Mutating a helical minibinder against a Brachyspira EIIA protein

The starting design was a 78-residue minibinder that lay with its second and third helices against the ascorbate-specific PTS system EIIA component from Brachyspira.

Target sequence: MNILSKNNIMIVEQVNDWKEAVKLSVEMLINNGSVKPEYLTNIYKNVEELGPYMLLCPEVVMPHCRPEDGALNKSISLLKLNKPVKFFDNDTYLYISISAIDSDSHIDYIQNIVKVISEDELLQSLLKAKDIDTIFNIFNGL

Starting design: MNEDMIRLIKKLMKKVIKKLKDKKDDKKDDEDGERKEWVLEEKLYIFEVRLEESKNHKYSEAKLSFLFKQLIKLLNLQ

Modelled complex:
Amino acid sequence: MNILSKNNIMIVEQVNDWKEAVKLSVEMLINNGSVKPEYLTNIYKNVEELGPYMLLCPEVVMPHCRPEDGALNKSISLLKLNKPVKFFDNDTYLYISISAIDSDSHIDYIQNIVKVISEDELLQSLLKAKDIDTIFNIFNGL
Amino acid sequence: MNEDMIRLIKKLMKKVIKKLKDKKDDKKDDEDGERKEWVLEEKLYIFEVRLEESKNHKYSEAKLSFLFKQLIKLLNLQ
Repeated sequence: MNILSKNNIMIVEQVNDWKEAVKLSVEMLINNGSVKPEYLTNIYKNVEELGPYMLLCPEVVMPHCRPEDGALNKSISLLKLNKPVKFFDNDTYLYISISAIDSDSHIDYIQNIVKVISEDELLQSLLKAKDIDTIFNIFNGL
Repeated sequence: MNEDMIRLIKKLMKKVIKKLKDKKDDKKDDEDGERKEWVLEEKLYIFEVRLEESKNHKYSEAKLSFLFKQLIKLLNLQ
């Protein structure tokens, strides 16, 4: 099963700050109707109040909120930066946004994402990827 | 990080989450407490998944230490 659609993968050379990275990643979910626009604002509010709660490892950020904070449909997007942007004390490259409509959906996405980024060879391949097909194949186990 | 430390961290986190749940029952509009609990439960779950993956894929101790530091920062915000 493909958990990540090619239409929800974006590669960008660089961004000005982490808020732009989050915006670009979450906008793919807004544009496909999976989250309300306030989902993005709620992520920024969570960072202000809780710090870098969505940081999965130094290279990878997972923008997300609770289902009640704007999730409409189960969906996932991935923004890959060729040059990193600073998020707190970390040089971050991958912004993987998720919309989960309940706790089971959150758990499923976390399991799939963590399996990929926990294998150093797969993570390095994601960080070095130059095209969407490469990211798609790695993330979907191909 | 040895297994005894990991077990202690999990035990302490579960106690903190339980205390947050007990306080929430006393307040209708404790939205900040609900978000903190949600994040702590998620971080504990991610910690458990990464520990299991490290046994299978030799996930580095540096990445486990990174997650531990995040957990400590979240607990200090309590």

Binder helix 2 supplied most of the interface. Its charged beginning met target E49 and R66, its middle crossed target Y53 and H64, and its far end followed the target's helical surface from I107 to S118. Binder helix 3 rested along the target loop from P52 to P58. All structures and effects on binding described here were computed, not measured.

The first step, E31L in helix 2, was predicted to be neutral. The glutamate had formed a salt bridge with target R66 while lying near the negative target D69. Leucine made no lasting contact, so an attraction and a repulsion may have been removed together.

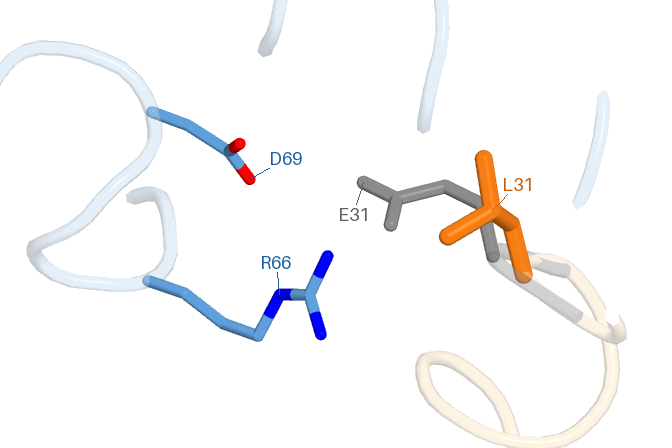
E31L beside target R66 and D69, with the old side chain in gray, the new one in orange and target residues in blue. The close-ups each come from a single predicted structure, whose polar contacts are dashed; the text follows the consensus of the predictions, so the two can differ.

R35I, a turn further along, left predicted binding about the same. Arginine had hydrogen-bonded to target N46 and paired with target E49, but also sat near the positive target K45 and R66. Isoleucine gave up these mixed polar interactions and kept the packing against R66.

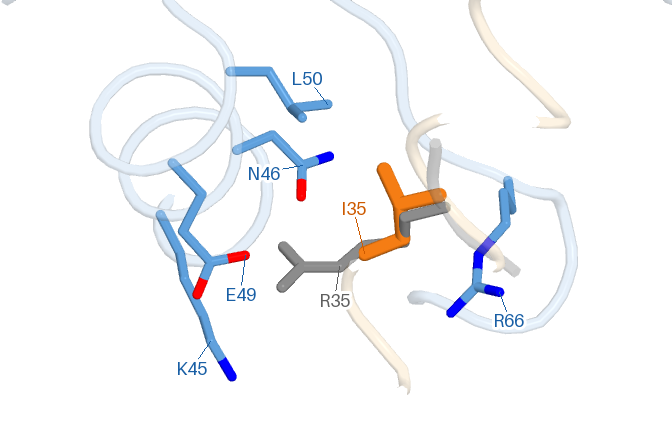
R35I among target K45, N46, E49, L50 and R66.

The charge reversal E34R in helix 2 was predicted to be harmless. A salt bridge with target R66 became a meeting of like charges, which suggested that the bridge had contributed little.

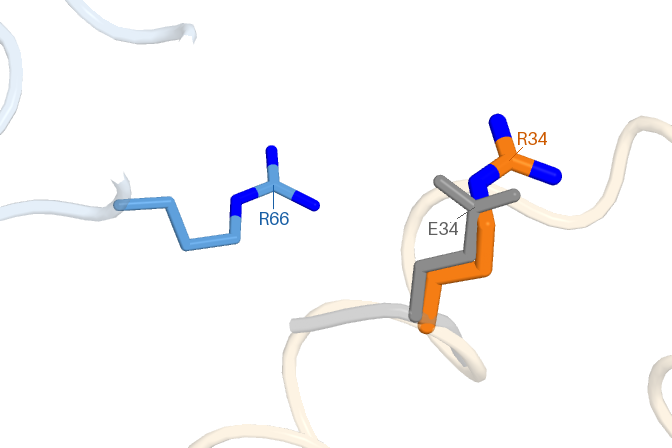
E34R with target R66.

W38Y, also in helix 2, was predicted to destabilize the complex severely. Tryptophan had lain against target H64, C65 and R66. The mutant could not be placed reliably on the target, so its contacts were unknown, but the smaller ring probably could not cover this loop as the broad indole had.

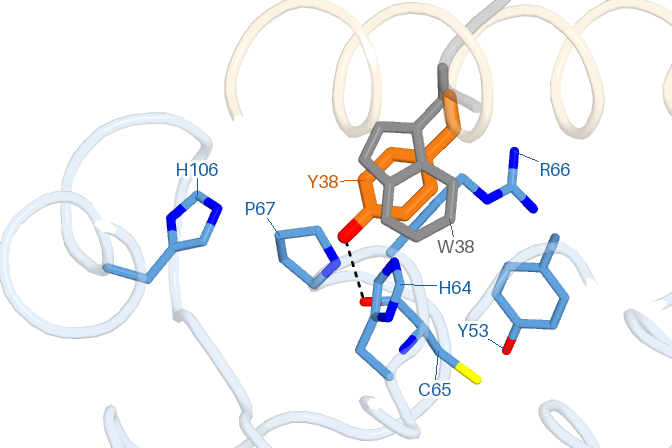
W38Y with target Y53, H64, C65, R66 and H106.

Y59H, in the loop after helix 2, had a neutral predicted effect. Tyrosine had leaned on target S118, whereas histidine found no stable partner, and binder R50 lost its hydrogen bond to the backbone of target L56. Neither contact appeared essential.

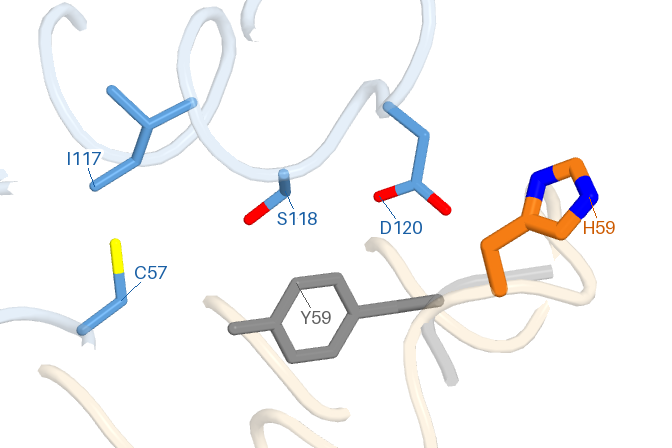
Y59H near target C57, I117, S118 and D120.

With L74Y in helix 3, the binder was predicted to bind more tightly. Leucine had only grazed target L50. Tyrosine packed against target L50 and Y53 and hydrogen-bonded to the backbone of both, while binder R50 gained a hydrogen bond to target S118. A longer side chain with a polar tip apparently suited a site offering both nonpolar surface and accessible backbone. This mutant replaced the starting sequence as the working design.

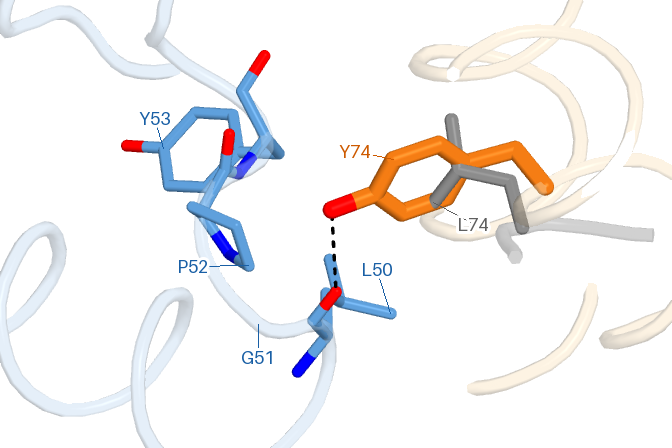
L74Y with target L50, G51, P52 and Y53.

V49I in helix 2 was predicted to be neutral relative to the working design. Valine had touched target V114, and the larger isoleucine reached target Q111 as well. Binder E42 lost its packing against target H106, perhaps offsetting the added contact.

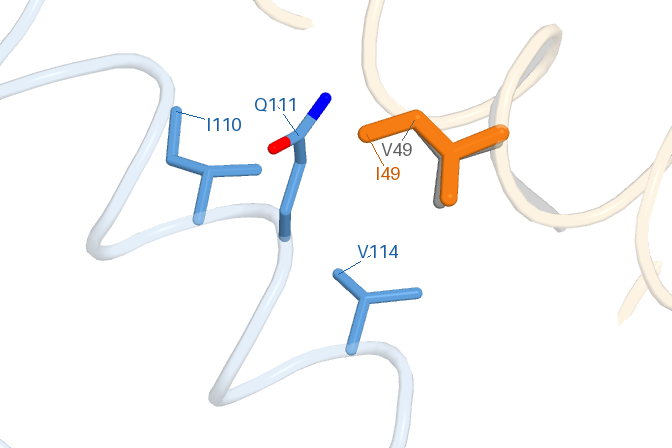
V49I beside target I110, Q111 and V114.

The next step, E34Q, made no appreciable difference to predicted binding. The uncharged amide only brushed target R66, again suggesting that the glutamate's salt bridge was dispensable.

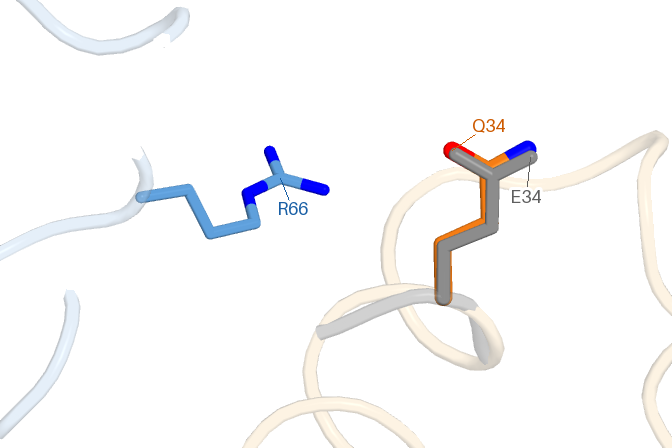
E34Q with target R66.

R50F, toward the far end of helix 2, was predicted to stabilize the complex. Phenylalanine kept the packing against target V114 and S118 but could not make arginine's hydrogen bond to S118. Binder H57 now bonded to that serine and packed against it, while binder E34 lost its salt bridge. The ring may have suited this largely nonpolar patch better than a charge did, with histidine satisfying the hydroxyl. R50F joined L74Y in the working design.

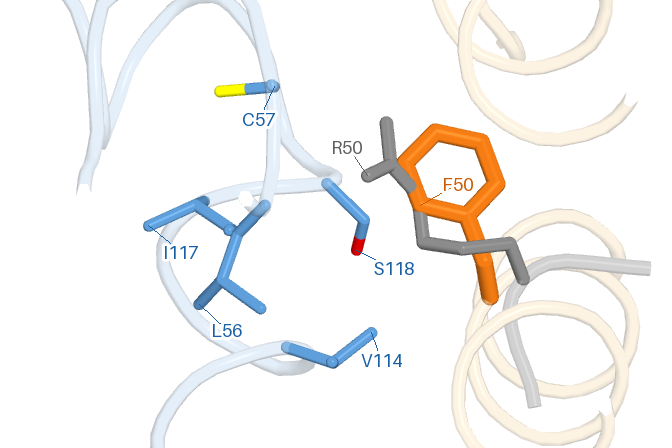
R50F among target L56, C57, V114, I117 and S118.

E53K in helix 2 was predicted to be neutral. Both side chains lay against target K115, and lysine added a hydrogen bond to target Q111. Binder H57, however, let go of target S118, so gain and loss may have balanced.

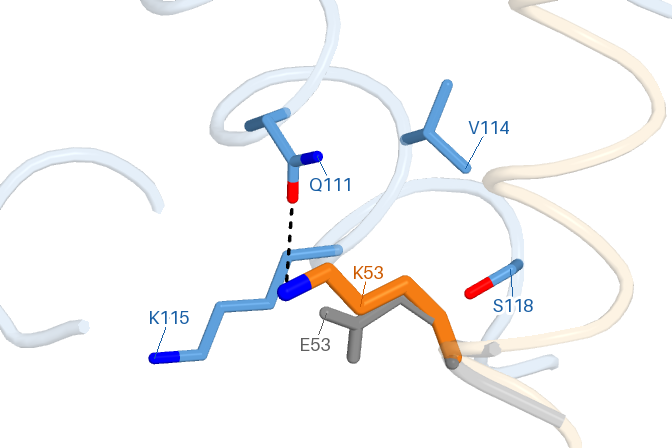
E53K with target Q111, V114, K115 and S118.

The conservative mutation D4E in helix 1 was predicted to be harmless. Neither acid made a persistent contact with the target.

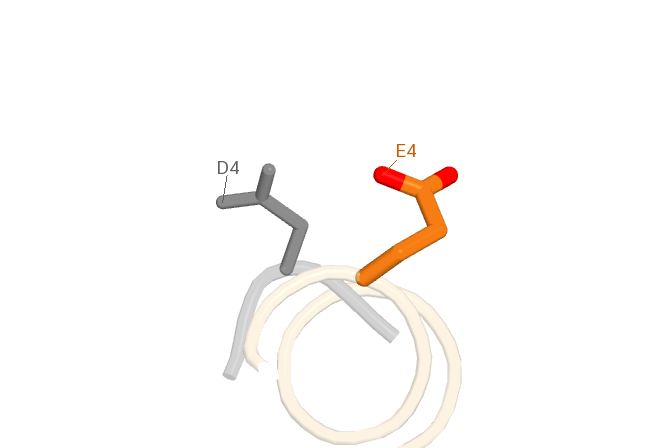
D4E, with no target residue near enough to be drawn.

The Y74Q mutant was predicted to bind more weakly. Glutamine kept the hydrogen bond to the backbone of target L50 but lost both the bond and the packing with target Y53. Binder K43 also lost its bond to target L55, and binder H57 left target S118. Since tyrosine outperformed both leucine and glutamine, the site seemed to favor a ring and a polar group together.

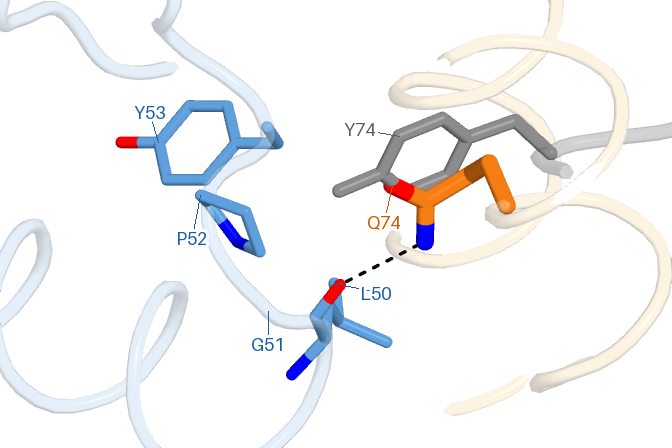
Y74Q with target L50, G51, P52 and Y53.

K36D in helix 2 was predicted to be deleterious. Both residues merely skimmed target L50, so direct contacts did not explain the result. Nearby charge pairings shifted, including loss of the bridge from binder E31 to target R66. Another acid may have unsettled this already acidic stretch of the binder, especially as aspartate forms helices poorly.

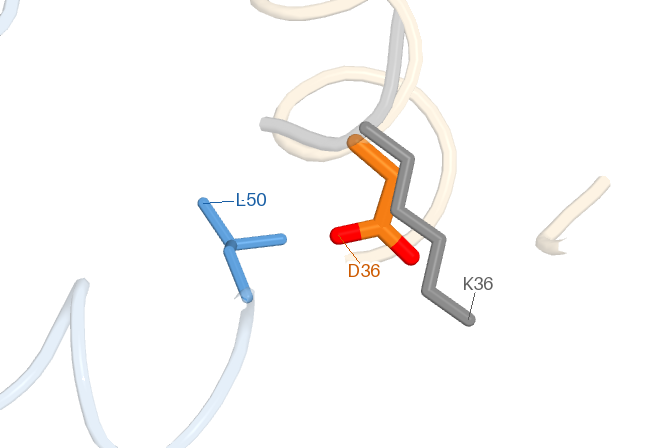
K36D beside target L50.

K43I, in the middle of helix 2, was predicted to be harmful. Lysine had packed against target Y53 and donated hydrogen bonds to the target backbone at Y53 and L55. Isoleucine preserved only the packing, and binder W38 and E42 lost contact with target Y53 and H106, respectively. The amino group probably helped fasten the helix to this loop.

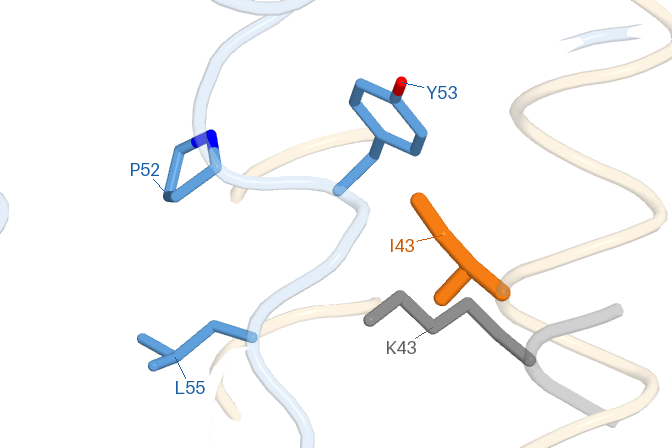
K43I with target P52, Y53 and L55.

For Y45I in helix 2, the prediction was little change. Tyrosine had covered target I107 and I110 and hydrogen-bonded to target Q111, whereas isoleucine scarcely reached that surface. New packing by binder V39, V49 and E53 may have compensated.

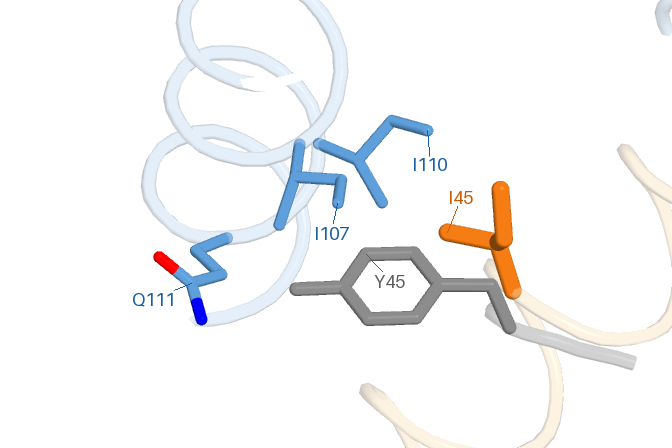
Y45I near target I107, I110 and Q111.

F66W in helix 3 was predicted to destabilize the complex. Both rings rested on target L55, C57 and P58, but with tryptophan, binder Q70 lost its hydrogen bond to the backbone of target L55. The bulkier ring may have nudged the helix away from the loop.

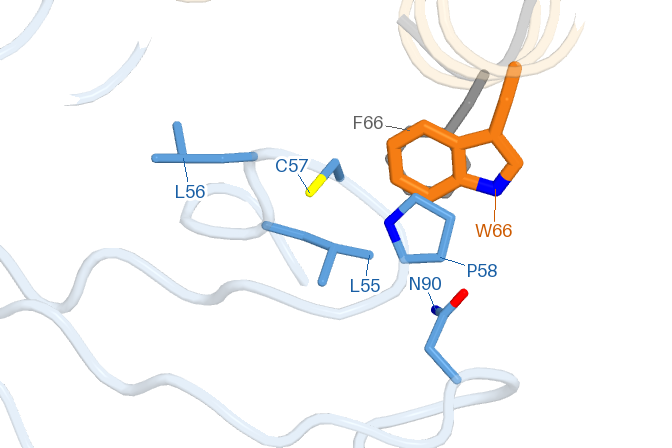
F66W among target L55, L56, C57, P58 and N90.

E34Y was predicted to be neutral. By now the glutamate made only glancing contact with target R66, and tyrosine did no more. This position had thus tolerated acidic, basic, amide and aromatic side chains.

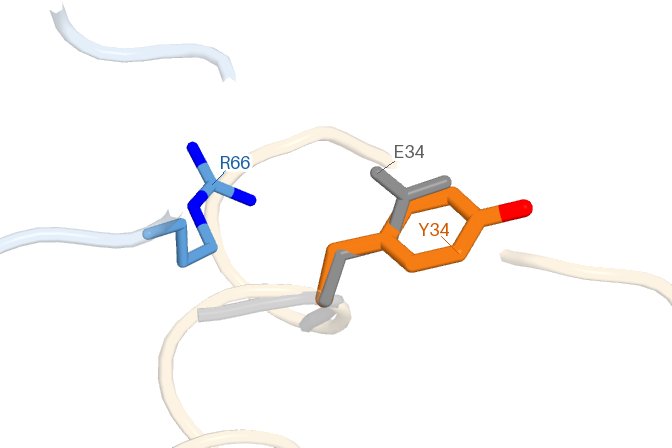
E34Y with target R66.

L12V in helix 1 was predicted to be beneficial. Neither residue had a steady hold on the target, so the contacts offered no explanation, although a change in how the binder's own helices packed was possible. The mutation was added to the working design.

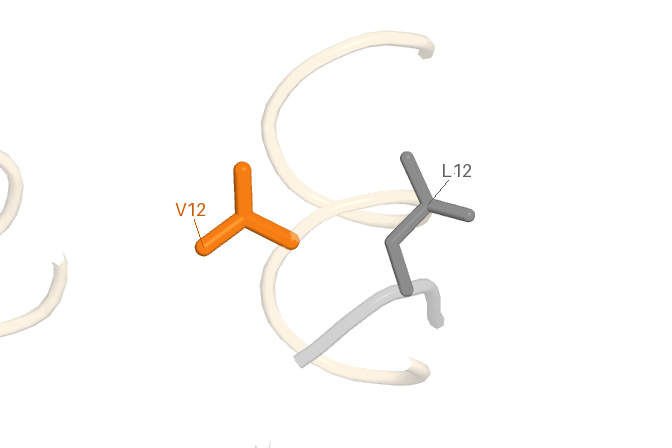
L12V, with no target residue within drawing range.

R35T was predicted to weaken binding. Threonine touched target L50 but gave up arginine's interactions with target N46, E49 and R66, and binder E31 lost its salt bridge. Isoleucine had shed the same bonds to N46 and E49 harmlessly, so the lost packing against R66 was a likelier cause, though the two mutations were made in different working designs.

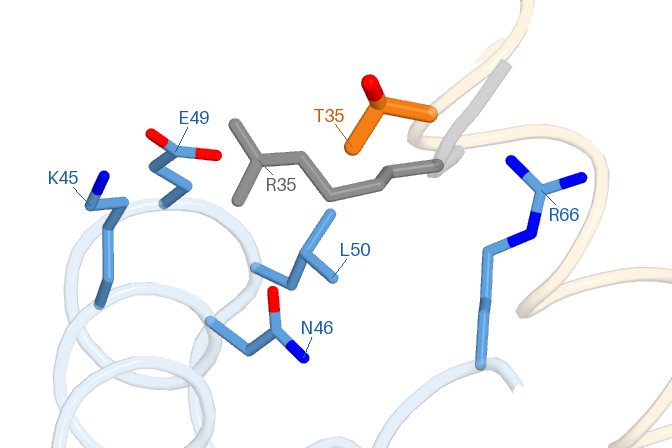
R35T among target K45, N46, E49, L50 and R66.

The best design overall carried L12V+R50F+L74Y. Its interface was modelled with confidence, and it was predicted to bind far more tightly than the starting design.

Final design: MNEDMIRLIKKVMKKVIKKLKDKKDDKKDDEDGERKEWVLEEKLYIFEVFLEESKNHKYSEAKLSFLFKQLIKYLNLQ

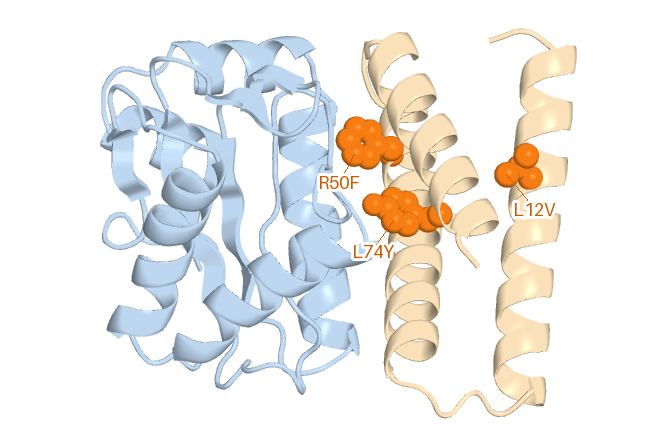
The final complex, with the target in pale blue, the binder in pale orange and the side chains changed by L12V+R50F+L74Y as orange spheres.

Against this target, the predictions favored aromatic side chains matched to their sites: binder W38 across target H64 to R66, binder F50 on target V114, I117 and S118, and binder F66 on target L55, C57 and P58. Around target Y53 they favored side chains that could both pack and hydrogen-bond to backbone, as binder K43 and Y74 did. They also preferred a residue at binder position 35 that packed against target R66 and, for unclear reasons, valine at binder position 12. Salt bridges from binder positions 31 and 34 mattered little. The binder changes to avoid were tyrosine at 38 above all, along with tryptophan at 66, isoleucine at 43, glutamine at 74, aspartate at 36 and threonine at 35.